Redesigning a nanobody interface on a MoaD family protein, one variant at a time

The target was a MoaD family protein from an unclassified member of Candidatus Bathyarchaeota, an archaeal lineage. Proteins of this family are small, ubiquitin-like folds, best known as sulfur carriers in molybdenum cofactor synthesis. The binder was a nanobody of 112 residues, numbered sequentially along the chain, not by an antibody scheme.

Target sequence: MGEKDTLRVKVRYFTTLRELAGRAEEELVIKEGSTLADLIEEVASKYGKEAREYLYHRGKLERAYQAVYFLINGKNSKVLSGLKTRLRDGDVVAIIPPIGGGELEHGASSSPGKTAL

Starting nanobody sequence: EVQLVESGGGLVQAGGSLRLSCVASGINVGNALLAWYRQPPGNERDWVATIYLEYTWYADSVKGRFTVSRDNAKNTLYLQMNSLEPEDTATYYCWDGPHEIWGQGTLVTVSS

Here is the predicted structure of the unmutated complex.
Amino acid sequence: MGEKDTLRVKVRYFTTLRELAGRAEEELVIKEGSTLADLIEEVASKYGKEAREYLYHRGKLERAYQAVYFLINGKNSKVLSGLKTRLRDGDVVAIIPPIGGGELEHGASSSPGKTAL
Amino acid sequence: EVQLVESGGGLVQAGGSLRLSCVASGINVGNALLAWYRQPPGNERDWVATIYLEYTWYADSVKGRFTVSRDNAKNTLYLQMNSLEPEDTATYYCWDGPHEIWGQGTLVTVSS
């Protein structure tokens, strides 16, 4: 009788998320069968309200996904299965801030923390 | 307005080398999320390589043979392709992630 299998995934943080996590990267242990959406929730739960607001812009993961880039092993998750992409053991997920043109940067209100700078 | 212009494609023998360039305007190549994709004749567009800050990523099929790099002074992204194989024949595109902008592409033909 054993526990359910788990996956080890490396997550890389930049700018705002790096500040909120207090680290540039870390390994997370997640349940086998987890998706990109599940990983995002794990990060949001781990680093509190500001991380959640960054990742779930206006309370919606779908909106954050459009503004923030998620690379899985360097490949844009949008050319995979998007938020439903299943993760595998040893995957590296980079959470890339919107750069020079995403909704979080582009004339619209960004996360409250970025505006306060 | 963001523009990406690829160049450097051509006909090359198998085993040869070629360097592609992507000149950018409207973004700073040094801190942009940039990638190379390729579209083989009659097939869908495939990811080749990504660069962001000090990090680079490569598709398994090109790892060890291709190198992505950039020259900030020229605002240019490069793809150095070594040990080319006929299967590398494709139109190569550079891509800017935040703006979802593609260049017009440059054709690479690798003869056997």

The site on the target was mixed. Its strands offered Tyr69, Leu71 and Ile96, a largely greasy surface, with Arg12 close by. Loops added Phe14, the polar stretch Asn73, Gly74, Lys75 and Asn76, and then Pro97 and Ile99. A helix contributed Lys78 and Val79. The starting nanobody met this surface with all three CDRs and with Trp47 from its framework.

Structures and outcomes alike were computed, and no binding change was confirmed by measurement. Each variant was compared with the template, meaning the best design so far, and its replacements were carried forward only if it was predicted to do better.

The first variant carried p.Tyr52Leu, in CDR2. A large loss in binding was predicted, and the template stayed as it was. In the template, the binder's Tyr52 lay against the target's Phe14 and Ile96. With leucine there, the model could not settle on a reliable arrangement, so no new contacts could be read. A plausible reason is that leucine, though greasy, lacks the aromatic ring that tyrosine offered to Phe14.

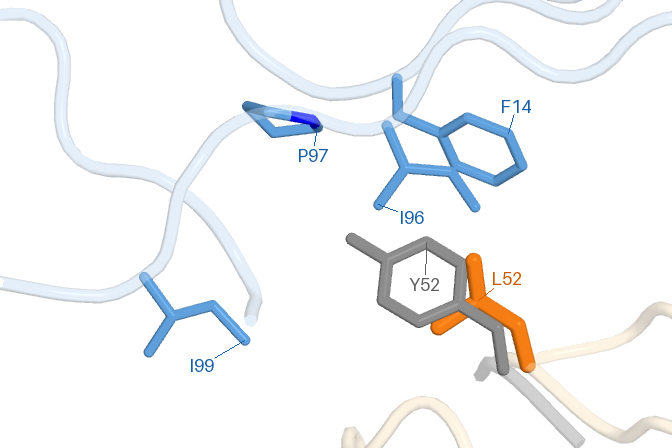
Close-up of p.Tyr52Leu, with the old side chain in gray, the new one in orange, and the target's Phe14, Ile96, Pro97 and Ile99 in blue. In every panel, a dashed line is a polar contact in that particular model; the discussion ignores those that don't recur across predictions.

The next variant combined p.Leu53Phe in CDR2 with p.Pro98Ile and p.Glu100Met in CDR3. It scored below the template, a plain predicted loss. Leu53 had rested on the target's Phe14, but Phe53 held no lasting contact. Ile98 kept the touch on Ile99 and added Tyr69. Glu100 had paired its negative charge with Lys78, and methionine, which is uncharged, only grazed that lysine. The pose also moved, and Gly97 lost its backbone hydrogen bond to Tyr69. The missing charge pair may have contributed, but the three replacements cannot be separated.

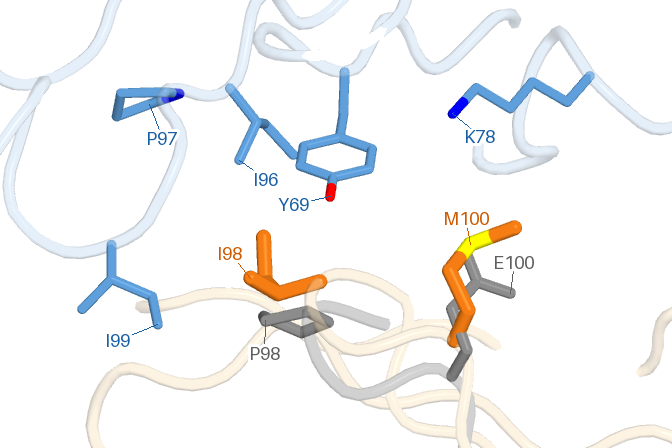
Close-up of p.Pro98Ile and p.Glu100Met beside the target's Tyr69, Lys78, Ile96, Pro97 and Ile99.

Then came p.Asn31His in CDR1, p.Thr50Arg in CDR2 and p.Glu100Pro in CDR3, together. The combination was predicted to be strongly deleterious. In the template, Asn31 made only a glancing contact with Ile99, Thr50 used its side chain to hydrogen-bond the backbone of Gly74, and Glu100 paired with Lys78. No trustworthy pose emerged for the variant. Proline cannot supply the charge that Glu100 gave, which may be part of the story, though blame cannot be assigned among the three.

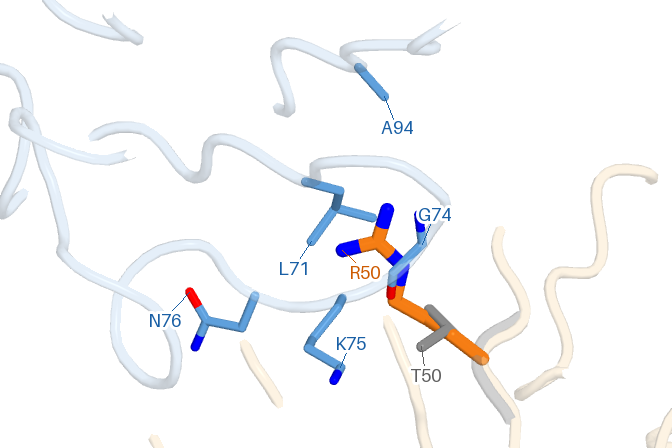
Close-up of p.Thr50Arg, laid onto the earlier design's pose, with the target's Leu71, Gly74, Lys75, Asn76 and Ala94.

A single replacement in CDR1 followed, p.Leu33Tyr. Predicted binding was essentially unchanged, so the template kept its leucine. Leu33 had packed against Tyr69, Leu71 and Ile96. Tyr33 held on to the first two, gave up Ile96 and formed a hydrogen bond with Asn76. Elsewhere, Pro98 gained contact with Tyr69 while Gly97 lost its backbone hydrogen bond to the same residue. It seems likely that the new polar contact roughly paid for the greasy one that was lost.

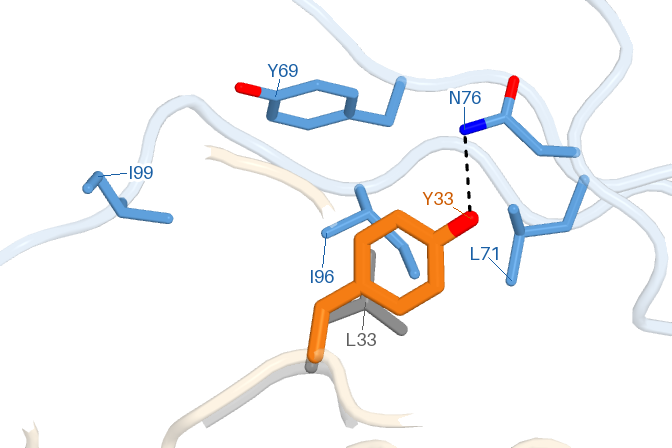
Close-up of p.Leu33Tyr with the target's Tyr69, Leu71, Asn76, Ile96 and Ile99.

The following variant joined p.Gly30Arg in CDR1, p.Trp57Tyr in CDR2 and p.Glu100Trp in CDR3. A plain gain was predicted, and all three replacements entered the template. Arg30 touched nothing lasting on the target, just like the glycine before it. Trp57 had covered Leu71, Asn73 and Gly74; Tyr57 kept the last two and added a hydrogen bond to Arg12. Trp100 gave up the charge pair with Lys78 and lay on Val79 instead. The pose shifted, Pro98 reached Tyr69, and Gly97's backbone hydrogen bond was lost. The polar link to Arg12 and the greasy contact on Val79 are both reasonable explanations, but the gain belongs to the set.

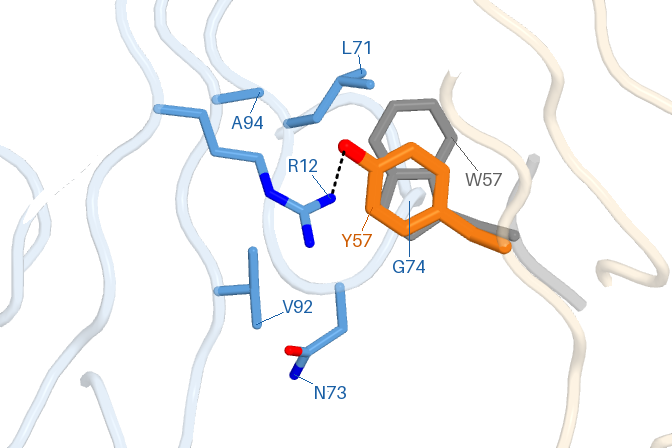
Close-up of p.Trp57Tyr with the target's Arg12, Leu71, Asn73, Gly74, Val92 and Ala94.

On this new template, p.Leu33Tyr returned, now with p.Thr50Leu and p.Tyr57Phe. A large predicted loss resulted, and the template was kept. Leu33 had been packing on Leu71, Ile96 and Ile99, Thr50 had been bonding to the backbone of Gly74, and Tyr57 had been bonding to Arg12. The variant had no pose firm enough to interpret. Leucine and phenylalanine cannot make the side-chain hydrogen bonds of the residues they replaced, a likely cost, although this variant could not say which change mattered most.

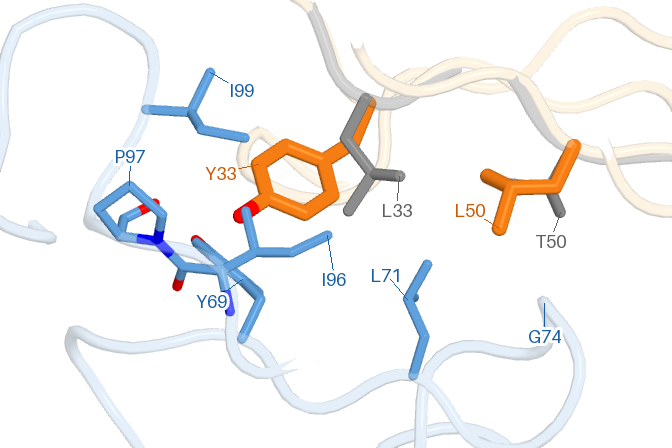
Close-up of p.Leu33Tyr and p.Thr50Leu, laid onto the earlier design's pose, with the target's Tyr69, Leu71, Gly74, Ile96, Pro97 and Ile99.

Position 52 came up again with p.Tyr52Met. This replacement was predicted to be deleterious by a wide margin. The template's Tyr52 touched Phe14, Ile96 and Ile99. Methionine is flexible and greasy but not aromatic, and the model again gave no dependable placement. As with leucine, the missing ring is the simplest inference.

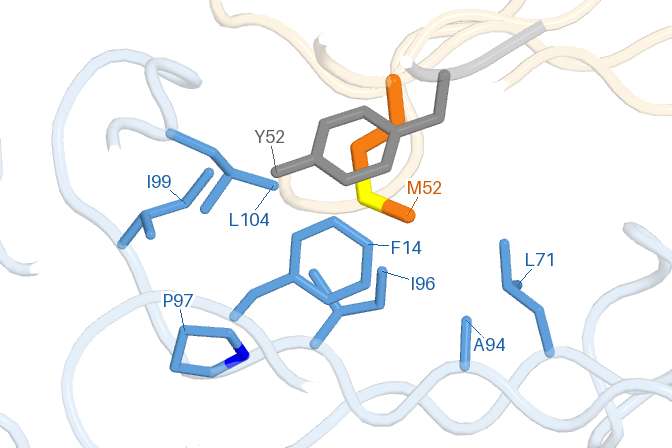
Close-up of p.Tyr52Met with the target's Phe14, Leu71, Ala94, Ile96, Pro97, Ile99 and Leu104.

Next, p.Tyr57Ser was tried alone in CDR2. It scored far below the template in the predictions. Tyr57 had bonded to Arg12 and packed on Asn73 and Gly74. Serine keeps a hydroxyl but is much smaller and has no ring, so it probably could not do both jobs. The variant's own contacts remained too uncertain to use.

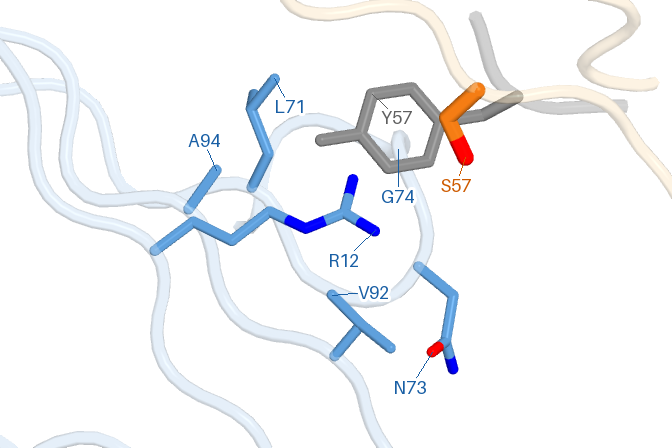
Close-up of p.Tyr57Ser with the target's Arg12, Leu71, Asn73, Gly74, Val92 and Ala94.

The complementary test was p.Tyr57Phe, which keeps the ring and removes the hydroxyl. Predicted binding was again greatly reduced. This time the contacts could be read: Phe57 still packed on Asn73 and Gly74, but the hydrogen bond to Arg12 was gone. The pose moved too, with Tyr52 gaining Pro97 and Thr50 losing its packing on Gly74. The lost polar link to Arg12 is the likeliest reason, since the ring's own packing survived.

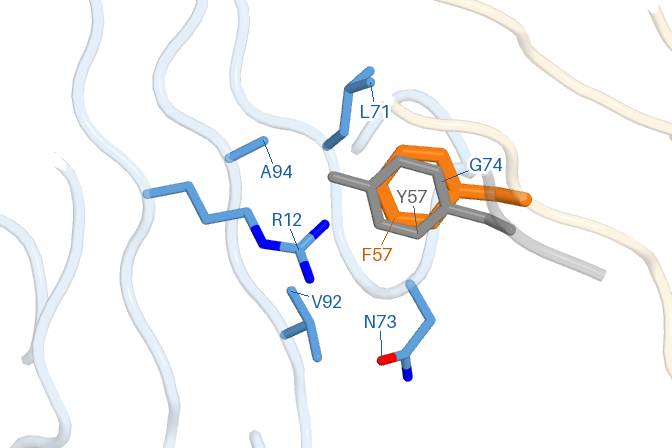
Close-up of p.Tyr57Phe with the target's Arg12, Leu71, Asn73, Gly74, Val92 and Ala94.

Then p.Leu53Phe, seen earlier within a combination, was made alone. A large loss was predicted, and Leu53 stayed. In the template this leucine rested on the target's Phe14. No stable picture of Phe53 was obtained. Phenylalanine is greasy as well, so polarity does not account for the drop; its greater bulk may.

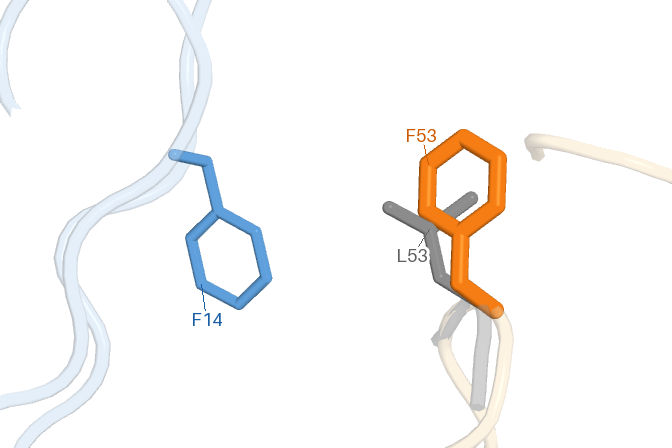
Close-up of p.Leu53Phe, laid onto the earlier design's pose, with the target's Phe14.

Attention moved to CDR3 with p.Pro98Arg. Predicted binding was plainly improved, and Arg98 joined the template. Pro98 had packed on Tyr69 and Ile99. Arg98 kept both, while its side chain hydrogen-bonded the backbone of Pro97 and its own backbone bonded to Tyr69. The pose shifted somewhat. The long, polar side chain probably helped by adding a hydrogen bond without giving up the packing.

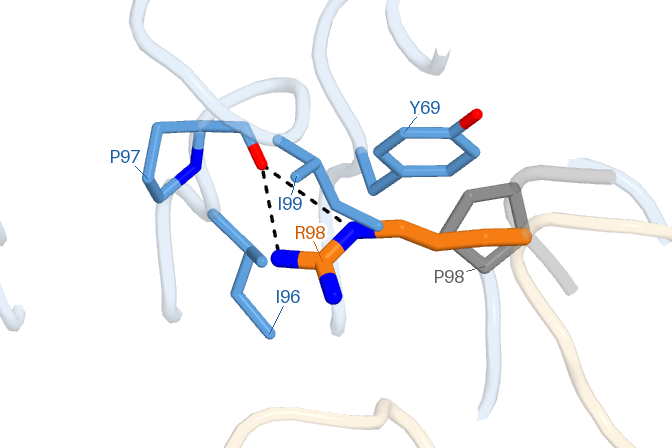
Close-up of p.Pro98Arg with the target's Tyr69, Ile96, Pro97 and Ile99.

With Arg98 in place, p.Tyr52Met was repeated. The prediction was once more a large loss. Here a pose could be followed: Met52 still met Ile96 but no longer Phe14, and Leu33 lost Tyr69 as the binder shifted. Glu54 gained a salt bridge with the target's Arg18, yet this did not rescue the score. The result again fits a need for an aromatic side chain facing Phe14.

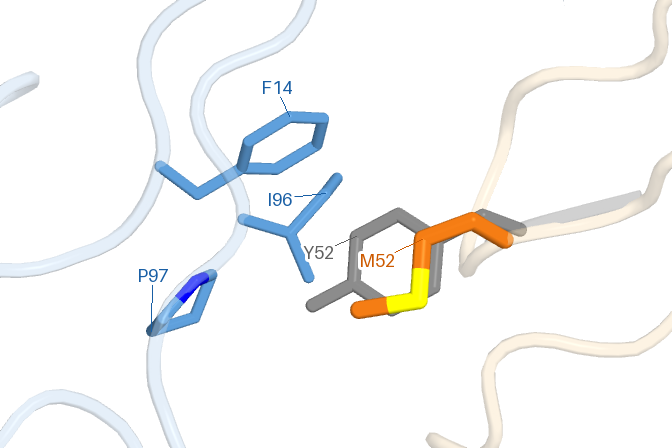
Close-up of p.Tyr52Met in the newer template, with the target's Phe14, Ile96 and Pro97.

At the neighboring position, p.Leu53Arg was examined. It was predicted to be strongly deleterious. Leu53's partner was still Phe14, and the arginine variant yielded no reliable contacts. Arginine is both charged and considerably larger than leucine, and either property could be a poor match for this greasy spot.

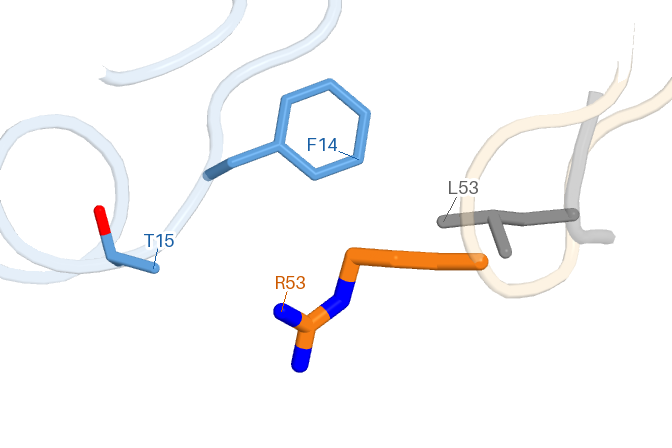
Close-up of p.Leu53Arg with the target's Phe14 and Thr15.

A triple variant in CDR3 brought together p.Trp95Asn, p.Gly97Tyr and p.Arg98Glu. Its predicted loss was large. Asn95 dropped the packing that Trp95 had made on Asn76 and Val79. Tyr97 went from glycine's light touch to packing on Leu71 and Asn76, with a hydrogen bond to the backbone of Gly74. Glu98 kept Ile99 and bonded to the backbone of Gly100, but lost Tyr69 and Pro97. The pose shifted, and Trp100 came away from Lys78. Losing the large aromatic surface of Trp95 may have hurt, but the three effects were not isolated.

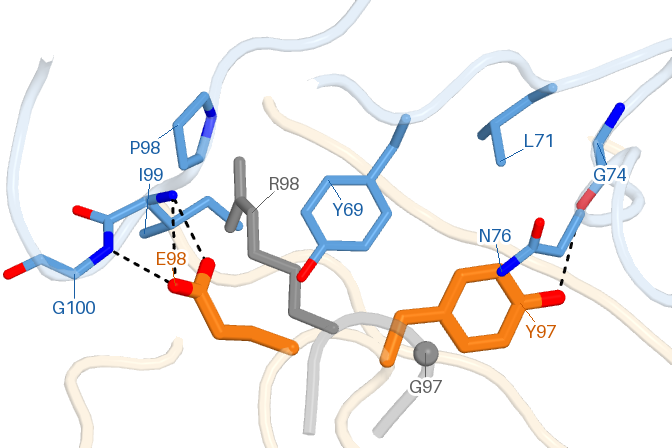
Close-up of p.Arg98Glu and p.Gly97Tyr with the target's Tyr69, Leu71, Gly74, Asn76, Pro98, Ile99 and Gly100.

Back in CDR2, p.Tyr57Lys was tested. A heavy predicted loss followed, and Tyr57 was retained. The tyrosine had still been bonding to Arg12 and packing on Asn73 and Gly74. Lysine has no ring and brings a positive charge toward a positively charged arginine, a likely mismatch. Its actual placement could not be determined with confidence.

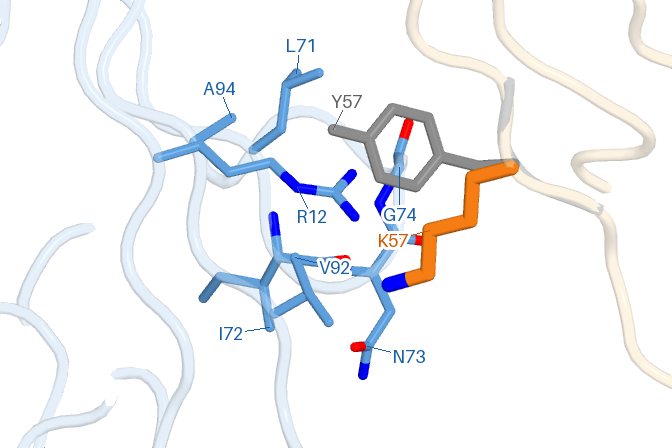
Close-up of p.Tyr57Lys, laid onto the earlier design's pose, with the target's Arg12, Leu71, Ile72, Asn73, Gly74, Val92 and Ala94.

In CDR3, p.Gly97Met was then made alone. A plain gain was predicted, and Met97 was carried forward. Gly97 had only brushed Tyr69 and Asn76. Met97 packed on Leu71 and Asn76, within a slightly different pose. Glycine has no side chain to offer, so the added greasy surface against Leu71 probably explains the improvement.

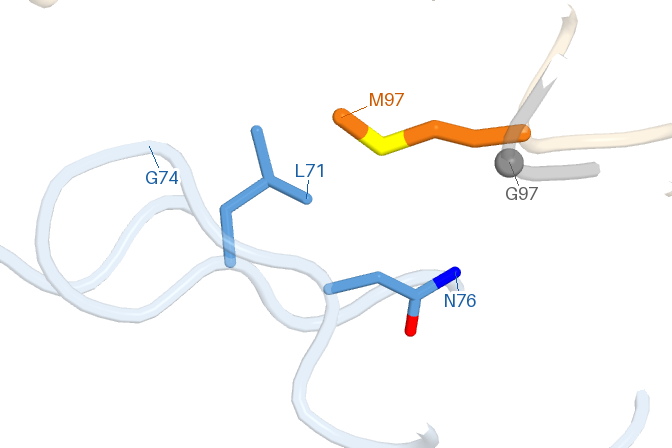
Close-up of p.Gly97Met with the target's Leu71, Gly74 and Asn76.

The next replacement was p.Leu33Asp, in CDR1. Predicted binding was reduced by a large amount. Leu33 sat against Tyr69, Leu71 and Ile96, and no believable pose was found with aspartate. A negative charge is poorly suited to so greasy a patch, which is the natural inference.

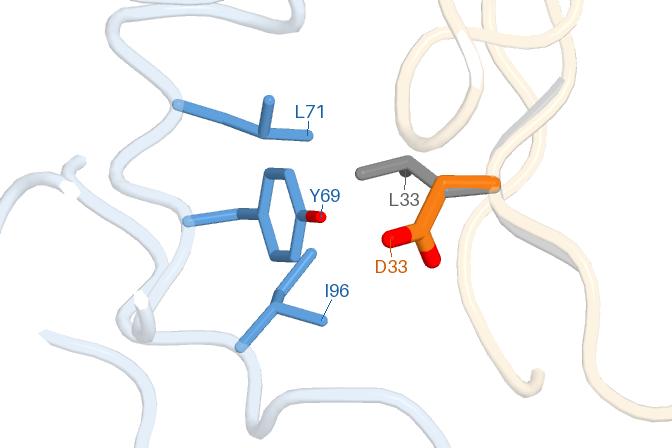
Close-up of p.Leu33Asp, laid onto the earlier design's pose, with the target's Tyr69, Leu71 and Ile96.

The same position then received p.Leu33Trp. This too scored far below the template in the predictions, so Leu33 remained. Yet Trp33 kept all three of leucine's contacts and added Asn76, while Thr50 and Tyr57 both gained Leu71. The contacts therefore do not explain the drop; tryptophan's bulk is a possible cause, but nothing in the contacts showed it.

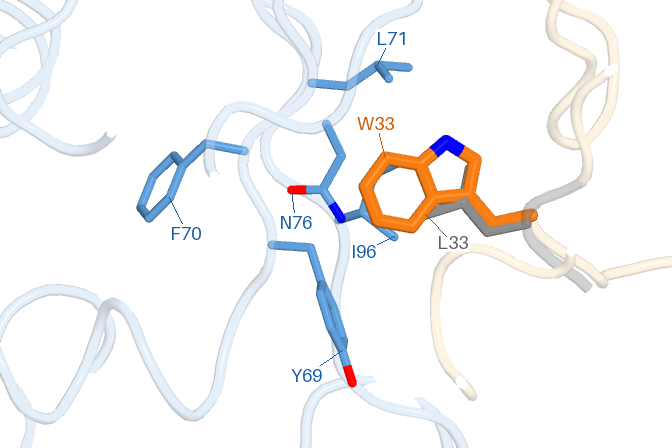
Close-up of p.Leu33Trp with the target's Tyr69, Phe70, Leu71, Asn76 and Ile96.

The best design overall was thus the template carrying p.Gly30Arg, p.Trp57Tyr, p.Gly97Met, p.Pro98Arg and p.Glu100Trp. It was predicted to bind far better than the starting nanobody, through an interface modelled with confidence.

Final nanobody sequence: EVQLVESGGGLVQAGGSLRLSCVASGINVRNALLAWYRQPPGNERDWVATIYLEYTYYADSVKGRFTVSRDNAKNTLYLQMNSLEPEDTATYYCWDMRHWIWGQGTLVTVSS

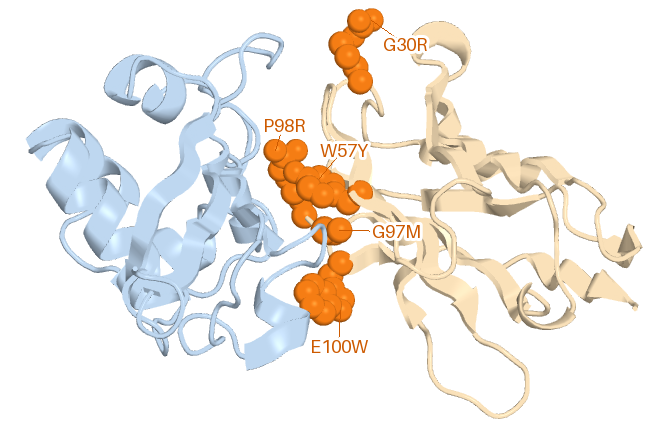
The whole final complex, with the target in pale blue, the binder in pale orange, and the side chains that differ from the start as orange spheres.

What, then, did this target want from a binder? In CDR2, the predictions favored tyrosine at position 52, against Phe14 and Ile96; leucine and methionine both fell far short. Position 53 favored leucine on Phe14, with larger phenylalanine and arginine disfavored. Position 57 favored tyrosine, which supplied both a ring over Asn73 and Gly74 and a hydrogen bond to Arg12; phenylalanine, serine and lysine each fell well below it. Tryptophan at 57 was replaced only as part of a set, so that comparison is less certain.

In CDR1, position 33 favored leucine over Tyr69, Leu71 and Ile96. Tyrosine looked equivalent in the starting design, whereas aspartate and tryptophan were best avoided.

In CDR3, methionine at 97 and arginine at 98 each earned a predicted gain alone, one through greasy packing on Leu71, the other through a hydrogen bond to the backbone of Pro97 alongside packing on Tyr69 and Ile99. Tryptophan at 100 arrived within a successful set and lay on Lys78 and Val79 in the final model, so it is a sensible choice rather than a proven one. Keeping Trp95 on Asn76 and Val79, and Thr50 bonded to the backbone of Gly74, is also prudent, though both were changed only in combinations. Arg30 made no contact, and its value remains open.